# Reading a nanobody interface: substitutions against an EF-hand domain-containing protein

Target, an EF-hand domain-containing protein from a Chloroflexota bacterium: MSKTFDELMKVLDEKGKIEDEVAKKIIEEHGALSDEEKKQLASAIKMKKALTESKDDADKKDDGEVGMDDYLAALSVMDSDDASEEDKKKAKEAIEKFESQ

Starting binder, a nanobody of 117 residues: QVQLQESGGGLVQAGGSLRLSCKASGIISKSYDMTWYRQAPGKERELVALIDGNGFSRTVDSVKGRFTISRDNVQNTVYLEMNNLKPEDTAVYYCNAYNRVSYEHYWGQGTQVTVSS

Structure prediction before any mutation:
């Protein structure tokens, strides 16, 4: 795993979430994540959200925003052989929304 | 739209093993994150393990090394293999399916696990 991944995981472990500004700074300093690292980070974020269900996490997103873990999940759905057409449509909408915000 | 049925619970001695199953009525594709929760009497429901649509699994620290979550998308089934069970693992275990693109949760009815000392 890269230095970038290790630093992002440290932030997630310490703060329970990764603020976009912190992620951007770490990526600029240590480089981009691989596709595999993105998927593993998304899994870790999902786990932390499930463990730390807090009002603060819900309050930090604008209505209708797509988070990074949601975006990465949508990309995986688009590449899936077994996802329904309805889910692929929703995945495409989530991808477009994330990329425009 | 997805109905979940847990099975495999029961009474077991401390140190024993159980394998829980969560059978889904529909296809559990990459759209779904699957989770096991548990709830002991008088306590809040707590996360035990998660396996995401890409197959990456994670467990809480209290069960790390003892519990393993897995999924079989052909059988539309999620498993929780529980080893070295302790009395504090006694709870009703619930399966949850979360569709990451529709943001819908589906819950099973739960299966009782009782670990005697």
């Amino acid at each position: 795993m890269s230095k970038t991944f290790d630093e992002l995981m440290k932030v997630l472990d310490e703060k329970g979430k990764i603020e976009d500004e912190v992620a951007k700074k770490i990526i600029e300093e240590h480089g981009a994540l691989s596709d595999e690292e993105k998927k593993q980070l998304a899994s870790a974020i999902k786990m932390k959200k499930a463990l730390t269900e807090s009002k603060d996490d819900a309050d930090k997103k604008d209505d209708g925003e797509v988070g990074m873990d949601d975006y990465l999940a949508a990309l995986s759905v688009m590449d899936s052989d077994d996802a329904s057409e309805e889910d692929k449509k929703k995945a495409k909408e989530a991808i477009e929304k994330f990329e425009s915000q | 739209q997805v109905q979940l049925q847990e099975s495999g619970g029961g009474l077991v001695q401390a140190g024993g093993s159980l394998r829980l199953s969560c059978k889904a009525s529909g296809i559990i594709s990459k759209s779904y994150d699957m989770t096991w929760y548990r709830q002991a009497p008088g306590k809040e429901r707590e996360l035990v393990a998660l396996i995401d649509g890409n197959g990456f699994s994670r467990t809480v620290d209290s069960v790390k090394g003892r519990f393993t979550i897995s999924r079989d998308n052909v059988q539309n089934t999620v498993y929780l293999e529980m080893n070295n069970l302790k009395p504090e693992d006694t709870a009703v275990y619930y399966c949850n399916a979360y569709n990451r693109v529709s943001y819908e949760h589906y819950w099973g009815q739960g299966t009782q696990v009782t670990v005697s000392s």

Binder residues are numbered sequentially along the chain shown, not by an antibody scheme. Every structure and every outcome below is computed by a prediction model, and nothing has been confirmed by experiment.

The target's site is mostly helical and rich in charge. Lysines (Lys39, Lys46, Lys90) sit among acids (Asp69, Asp70, Asp82, Asp87), with small or greasy residues such as Ala44, Met47, Ala50 and Ala73 between them.

The starting binder meets this surface with all three of its loops, CDR1, CDR2 and CDR3. Its Asp33 and Asp52 both form salt bridges with the target's Lys46, while its Arg100 pairs with the target's Asp69 and Asp70. Binder Leu47 and Leu50 cover the greasy stretch around Met47, and binder Arg58 hydrogen-bonds to Gln40 and Ser43.

Each trial changes the working design, meaning the best design so far. A change is carried forward only if it is predicted to improve on that design.

## Trial 1: proline in place of Asn54, isoleucine in place of Phe56

Q: Both positions are in CDR2. Asn54 hydrogen-bonds to the target's Ser76, and Phe56 packs against Lys39 and Gln40. What happens when both change together?

A: The pair is predicted to strengthen binding, and it becomes the working design. Pro54 gives up the bond to Ser76 and rests on Lys39 instead. Ile56 keeps Lys39 and Gln40 and adds Ser43, while Arg58 gains a further hydrogen bond to Gln40. Perhaps a compact greasy side chain suits this patch, but the trial cannot divide the credit between the two substitutions.

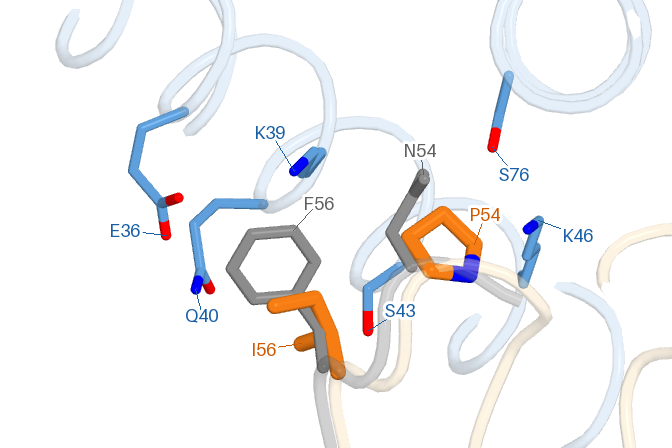
Proline in place of Asn54 and isoleucine in place of Phe56, with the old side chains gray, the new ones orange and target residues including Lys39, Gln40, Ser43 and Ser76 blue. Throughout, dashed lines are the polar contacts of just the one model drawn; the description keeps to bonds found in a majority of the models.

## Trial 2: valine in place of Asn99

Q: Asn99, in CDR3, hydrogen-bonds to the target's Asp87. How does a greasy side chain of similar size fare there?

A: It comes out behind in the prediction, so Asn99 stays. Val99 only grazes Val77 and Asp87, and the neighboring Ser31 loses its own hydrogen bond to Asp87. A likely reason is that valine's side chain cannot hydrogen-bond to the acid.

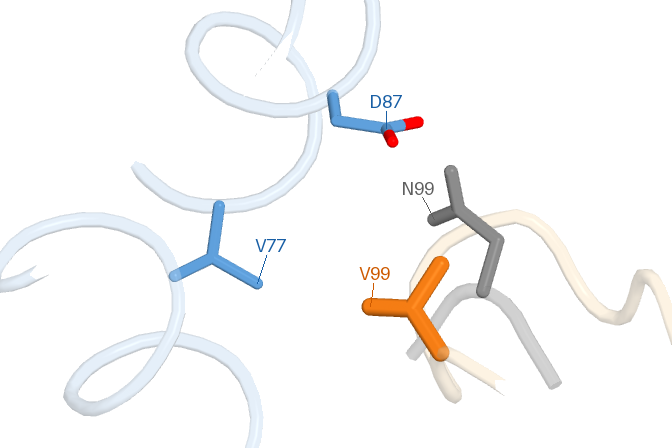
Valine in place of Asn99, near the target's Val77 and Asp87.

## Trial 3: glutamine in place of Asp52, tyrosine in place of Arg100

Q: Asp52, in CDR2, forms a salt bridge with the target's Lys46. Arg100, in CDR3, does the same with Asp69 and Asp70, and also lies close to Lys46 and Lys49, which share its charge. What if both charged residues become neutral?

A: The predicted effect is strongly negative, and the working design stands. The model no longer settles on a placement for the binder, so there are no new contacts to interpret. Losing charges that face opposite charges probably contributes, though the trial does not show which substitution matters more.

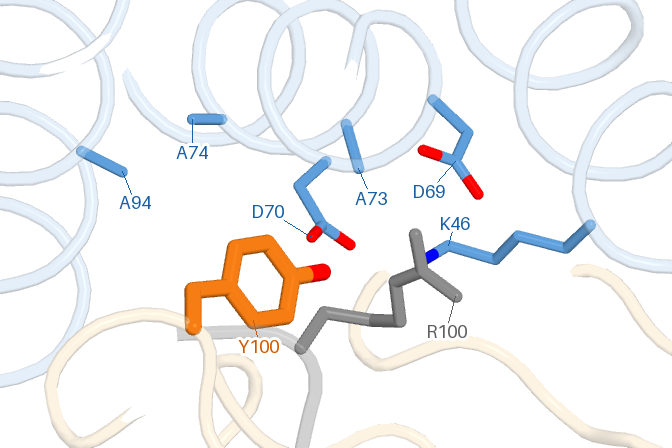
Tyrosine in place of Arg100, with target residues including Lys46, Asp69, Asp70 and Ala73.

## Trial 4: valine in place of Leu50, threonine in place of Asp52

Q: Leu50 packs against the target's Lys46, the same lysine that Asp52 holds by a salt bridge. Can a smaller greasy residue and a neutral polar one take over?

A: This pair is predicted to weaken binding by a wide margin, and it is dropped. Again the model finds no dependable placement. Threonine has no charge to offer Lys46, which may be part of the cause, but the shortened Leu50 could matter too.

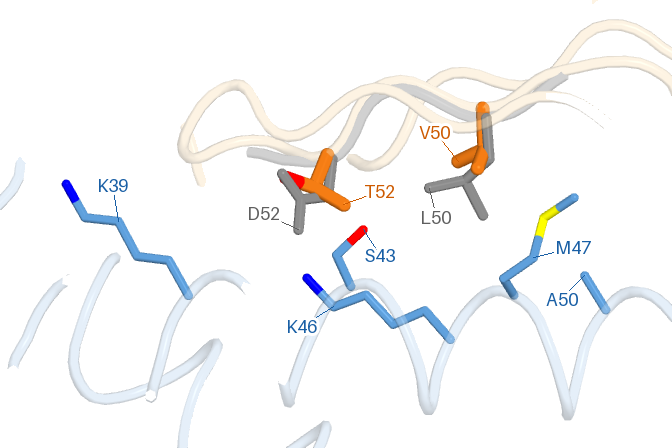
Valine in place of Leu50 and threonine in place of Asp52, laid onto the earlier design's pose, near the target's Lys46, Met47 and Ala50.

## Trial 5: glycine in place of Asp52, isoleucine in place of Asn99

Q: Here Asp52, the partner of the target's Lys46, loses its side chain altogether. At the same time Asn99, which hydrogen-bonds to Asp87, becomes greasy. What does the prediction make of it?

A: Affinity is expected to fall sharply, and the working design is unchanged. The pose is too uncertain to read contacts from. Both substitutions remove a polar or charged partner for the target, a plausible reason that leaves their separate shares unknown.

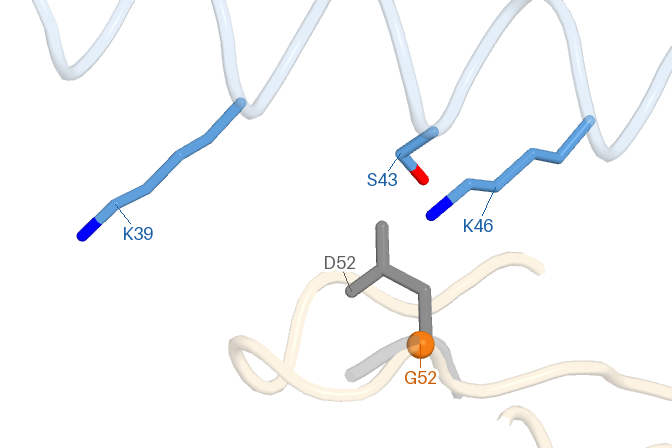
Glycine in place of Asp52, laid onto the earlier design's pose, near the target's Lys39, Ser43 and Lys46.

## Trial 6: threonine in place of Tyr103

Q: Tyr103, in CDR3, lightly brushes the target's Lys60, Lys61, Val66, Asp70 and Ala94. Does a much smaller residue serve as well?

A: It falls far behind in the prediction, and Tyr103 is kept. Thr103 makes no lasting contact with the target, and at a distance Asp52 loses its packing and salt bridge with Lys46. Threonine lacks the large aromatic ring, which may be what this spot needs.

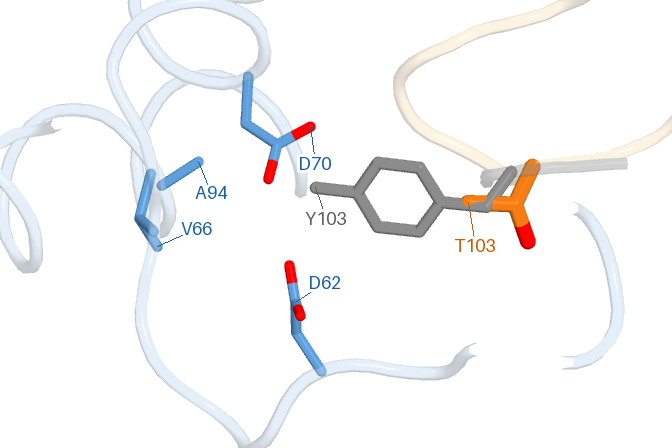
Threonine in place of Tyr103, near the target's Asp62, Val66, Asp70 and Ala94.

## Trial 7: aspartate in place of Asn99

Q: Asn99 returns, this time exchanged for an acid of nearly the same size. It normally hydrogen-bonds to the target's Asp87. Is shape enough?

A: The predicted effect is negative, and large. The substitution is not carried forward. Asp99 holds no steady contact, Ser31 loses its hydrogen bond to Asp87, and Ser29 no longer packs against Asp82. The likely problem is like charge, since an acid now faces the target's acid.

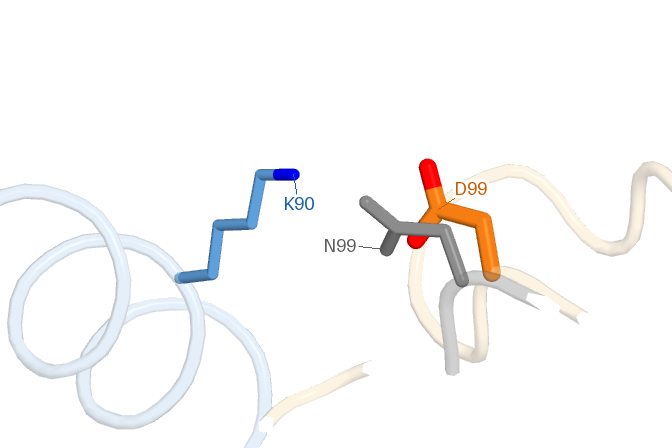
Aspartate in place of Asn99, with the old binder laid onto the new pose, near the target's Lys90.

## Trial 8: tryptophan in place of Ser29, asparagine in place of Asp33

Q: Both residues are in CDR1. Ser29 packs against the target's Asp82, and Asp33 forms a salt bridge with Lys46. What do a bulky ring and a lost charge do together?

A: Together they are predicted to weaken binding greatly, so the working design stays as it was. No trustworthy pose emerges. Asparagine cannot keep the salt bridge to Lys46, which is one probable cause, but the bulk of Trp29 may be another.

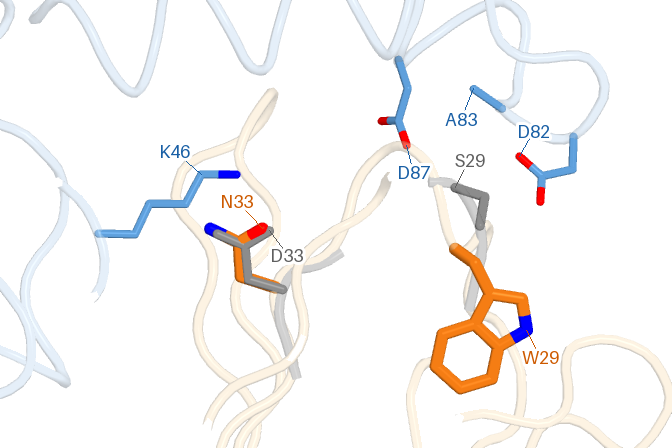
Tryptophan in place of Ser29 and asparagine in place of Asp33, laid onto the earlier design's pose, near the target's Lys46, Asp82, Ala83 and Asp87.

## Trial 9: lysine in place of Thr59, phenylalanine in place of Tyr103

Q: Thr59, in CDR2, just grazes the target's Met47. Tyr103 brushes several residues, Lys61 and Asp70 among them, and here it loses its hydroxyl but keeps its ring. How does the pair compare?

A: The prediction is level with the working design, which is retained. Lys59 still grazes Met47 and Phe103 lightly touches Asp70, while Leu50 loses its packing on Lys46. Phenylalanine's retained ring may explain why the change at 103 is tolerated, although a small effect from one substitution could hide behind the other.

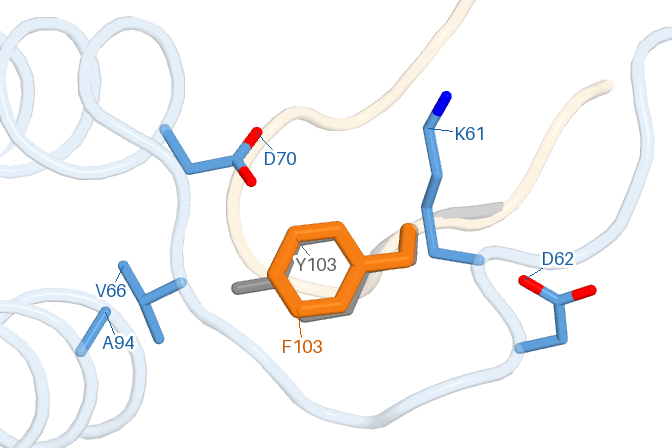
Phenylalanine in place of Tyr103, near the target's Lys61, Asp62, Val66, Asp70 and Ala94.

## Trial 10: arginine in place of Lys30

Q: Lys30, in CDR1, packs against the target's Ser80, and its backbone hydrogen-bonds to Asp82. What does one basic residue in place of another change?

A: It comes out ahead in the prediction and becomes the new working design. Arg30 keeps both earlier contacts, then adds packing and a hydrogen bond to Ser76. Arginine's larger polar end, with more ways to hydrogen-bond, is a reasonable explanation.

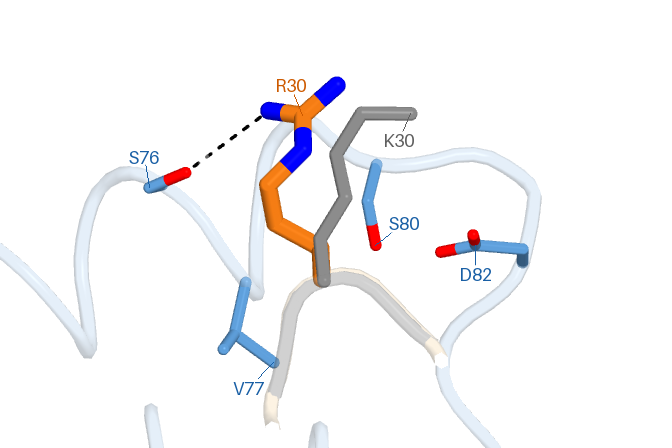
Arginine in place of Lys30, near the target's Ser76, Val77, Ser80 and Asp82.

## Trial 11: glycine in place of Ser102

Q: Ser102, in CDR3, packs against the target's Lys90. Is so small a side chain worth having?

A: Without it, affinity is expected to drop, and Ser102 stays. Gly102 does no more than graze Lys90. Glycine has no side chain to pack with, which fits the loss.

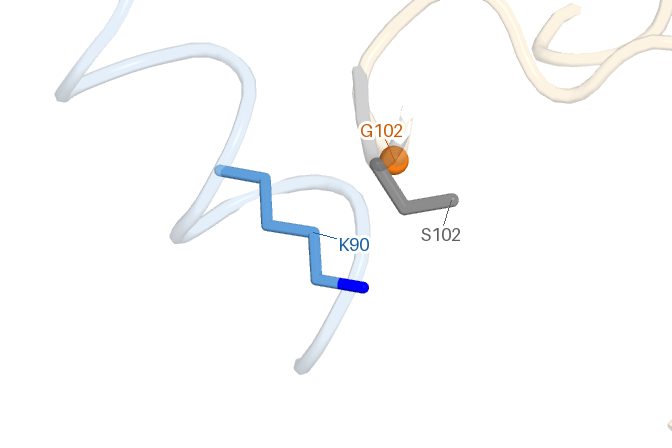
Glycine in place of Ser102, near the target's Lys90.

## Trial 12: aspartate in place of Ser29, histidine in place of Arg100

Q: Ser29 packs against the target's Asp82. Arg100 bridges to Asp69 and Asp70 while also packing on Lys46 and Ala73. What follows when both are exchanged?

A: The predicted effect is close to nil, and the working design is kept. His100 still packs on Lys46, Asp69, Asp70 and Ala73 and hydrogen-bonds to Asp70. Asp29 hydrogen-bonds to the backbone of Ser84 but sits near Asp87, a like charge. Histidine is polar enough to go on engaging the acids, which may offset the lost salt bridges.

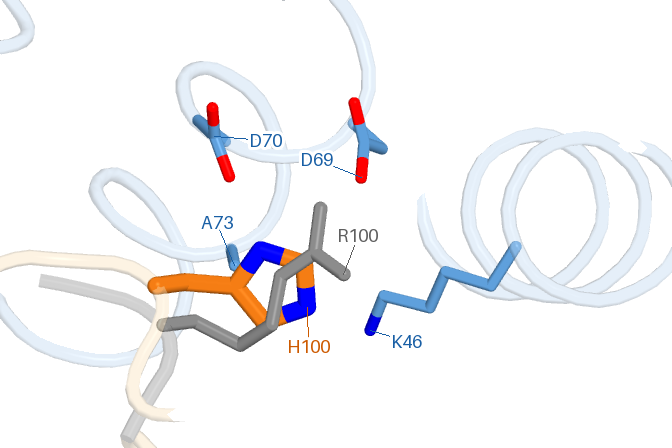
Histidine in place of Arg100, near the target's Lys46, Asp69, Asp70 and Ala73.

## Trial 13: glycine in place of Asp52, valine in place of Tyr98

Q: Asp52 again loses its side chain, and with it the salt bridge to the target's Lys46. Its companion this time is Tyr98, in CDR3, which has no lasting contact with the target. Where does this land?

A: Far behind in the prediction, so neither substitution is adopted. The model cannot place the binder reliably. The missing charge opposite Lys46 is a natural suspect, but Tyr98 might support the loop from within, so the cause is not isolated.

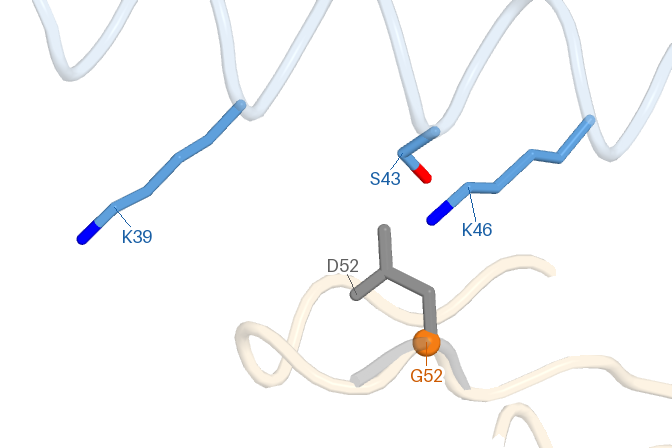
Glycine in place of Asp52, laid onto the earlier design's pose, near the target's Lys39, Ser43 and Lys46.

## Trial 14: glycine in place of Arg30, histidine in place of Tyr103

Q: Arg30 packs on the target's Ser76 and Ser80 and hydrogen-bonds to Ser76, with a backbone bond to Asp82. Tyr103 packs on Lys61. What remains after both change?

A: Binding is predicted to weaken severely, and the pair is rejected. Gly30 keeps just the backbone bond to Asp82, and His103 merely grazes Asp70. Pro54 also loses Lys39, and Arg100 loses its salt bridge to Asp70. Glycine's missing side chain accounts for the contacts lost at 30, but not necessarily for the whole drop.

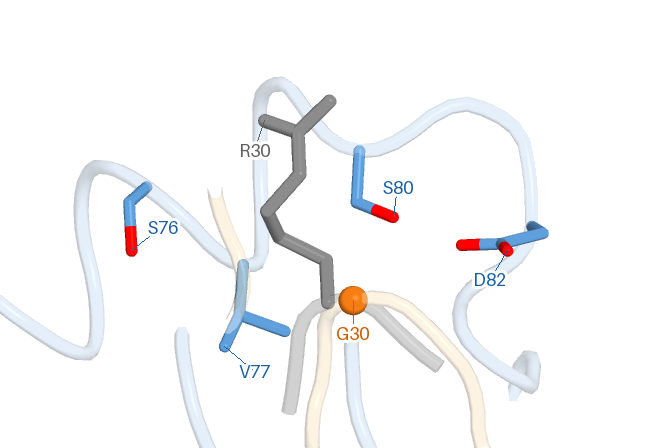
Glycine in place of Arg30, near the target's Ser76, Val77, Ser80 and Asp82.

## Trial 15: glycine in place of Ser31, lysine in place of Tyr103

Q: Ser31, in CDR1, hydrogen-bonds to the target's Asp87, and Tyr103 packs on Lys61. Lysine brings a positive charge to a neighborhood that includes Asp70. How does that trade turn out?

A: The predicted effect is heavily negative, and the working design remains. Lys103 does form a salt bridge with Asp70. Yet Gly31 only grazes Val77, Arg30 loses its contacts with Ser76, and Pro54 loses Lys39. One new charge pair apparently does not make up for the other losses, whichever substitution causes them.

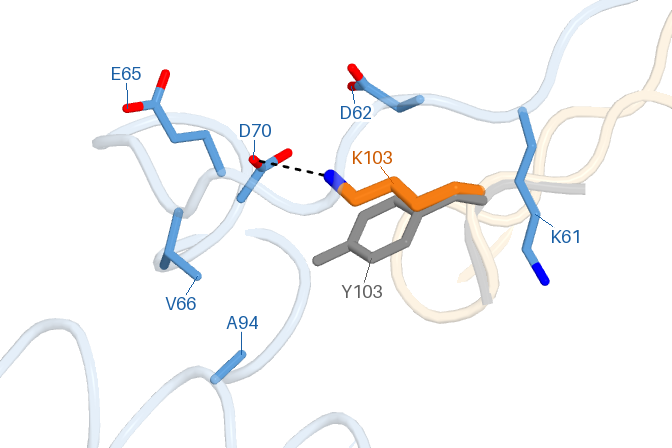
Lysine in place of Tyr103, near the target's Lys61, Asp62, Glu65, Val66, Asp70 and Ala94.

## Trial 16: threonine in place of Pro54, leucine in place of His105

Q: Pro54 packs on the target's Lys39, whereas His105, in CDR3, has no steady contact. What does this pair do?

A: It is expected to reduce affinity by a large amount, and it is not kept. Thr54 still packs on Lys39, Leu105 barely reaches Lys55, and Arg30 loses its hydrogen bond to Ser76. These modest shifts do not explain so large a drop.

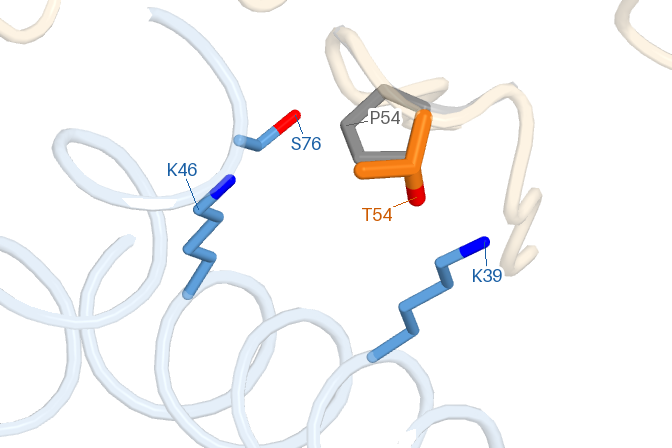
Threonine in place of Pro54, near the target's Lys39, Lys46 and Ser76.

## Trial 17: glutamate in place of Tyr103

Q: Tyr103 changes alone once more, from a ring that packs on the target's Lys61 to an acid. Could the lysine welcome it?

A: The prediction puts it far behind, and Tyr103 remains. Glu103 makes no steady contact, not even with Lys61. Arg30 loses Ser76, and Pro54 loses Lys39. As with threonine, the likely cost is the missing aromatic ring.

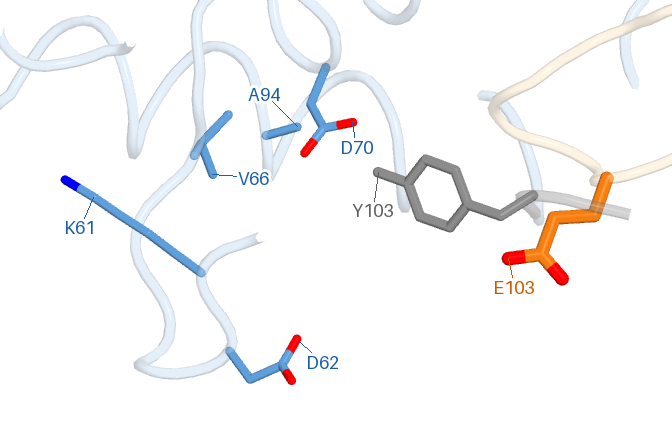
Glutamate in place of Tyr103, near the target's Lys61, Asp62, Val66, Asp70 and Ala94.

## Trial 18: histidine in place of Ile56

Q: Ile56 packs on the target's Lys39, Gln40 and Ser43. Can a polar ring cover the same ground?

A: Binding is predicted to weaken markedly, so Ile56 stays. His56 holds on to Lys39 alone, and Pro54 loses its own packing there. New contacts from Ser29 to Ala83 and from Leu50 to Met47 do not rescue the prediction. Histidine is more polar than isoleucine, which may suit this packing role poorly.

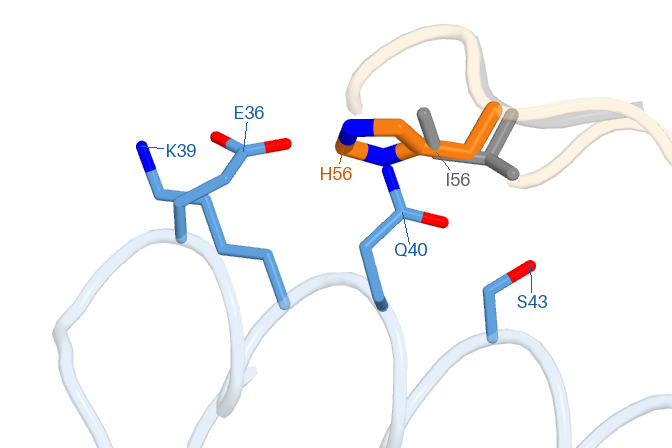
Histidine in place of Ile56, near the target's Glu36, Lys39, Gln40 and Ser43.

## Trial 19: valine in place of Asn96

Q: Asn96, in CDR3, has no steady contact with the target. Does making it greasy matter?

A: The prediction barely moves, and the working design is unchanged. Val96 makes no steady contact either, which fits a position away from the interface.

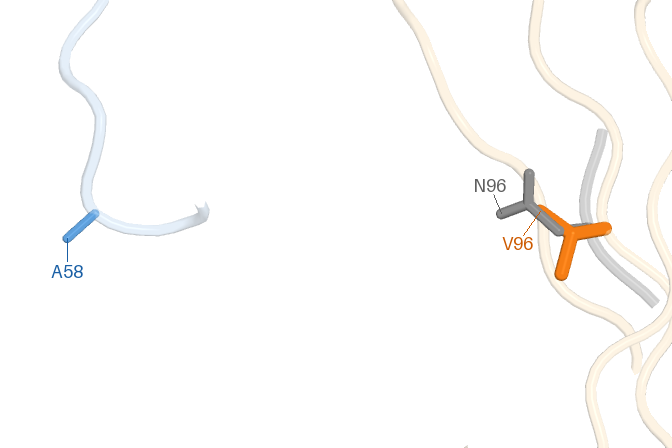
Valine in place of Asn96, with the target's Ala58.

## The overall best

The best design is the one reached in trial 10. It carries proline at 54, isoleucine at 56 and arginine at 30, and is predicted to bind far more strongly than the starting binder.

Final binder: QVQLQESGGGLVQAGGSLRLSCKASGIISRSYDMTWYRQAPGKERELVALIDGPGISRTVDSVKGRFTISRDNVQNTVYLEMNNLKPEDTAVYYCNAYNRVSYEHYWGQGTQVTVSS

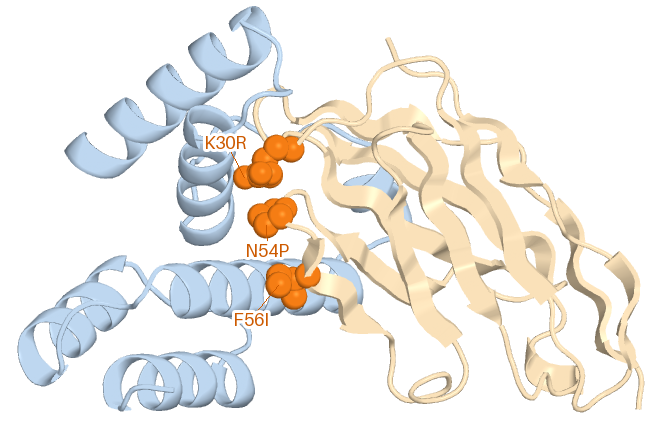
The whole final complex, with the target pale blue, the binder pale orange and the side chains that differ from the start shown as orange spheres.

## What this target wants from a binder

The predictions favor acids facing the target's Lys46. Every trial that removes Asp52 or Asp33 fares far worse, though always alongside another substitution, so their importance is likely rather than proven. Arg100 faces Asp69 and Asp70. Histidine is tolerated there in one pair, while tyrosine appears in a pair that fails.

Near Asp87, position 99 favors a neutral side chain that can hydrogen-bond. Valine is worse and aspartate far worse, each tested alone. At 30, arginine is predicted to beat lysine by reaching Ser76. At 102, even serine's small side chain appears useful against Lys90.

Position 103 favors a large aromatic ring. Threonine and glutamate each fail alone, and phenylalanine passes within a pair. Histidine and lysine appear only in failing pairs, so they are doubtful choices. Position 56 favors a greasy side chain over histidine, and proline at 54 belongs to the improved pair, though its own share is unknown.

What to avoid, then, is an acid opposite Asp87, a lost charge opposite Lys46, and a small or acidic residue at 103. A new contact is not enough by itself: lysine at 103 gains a salt bridge, yet its pair is still predicted to bind far less well.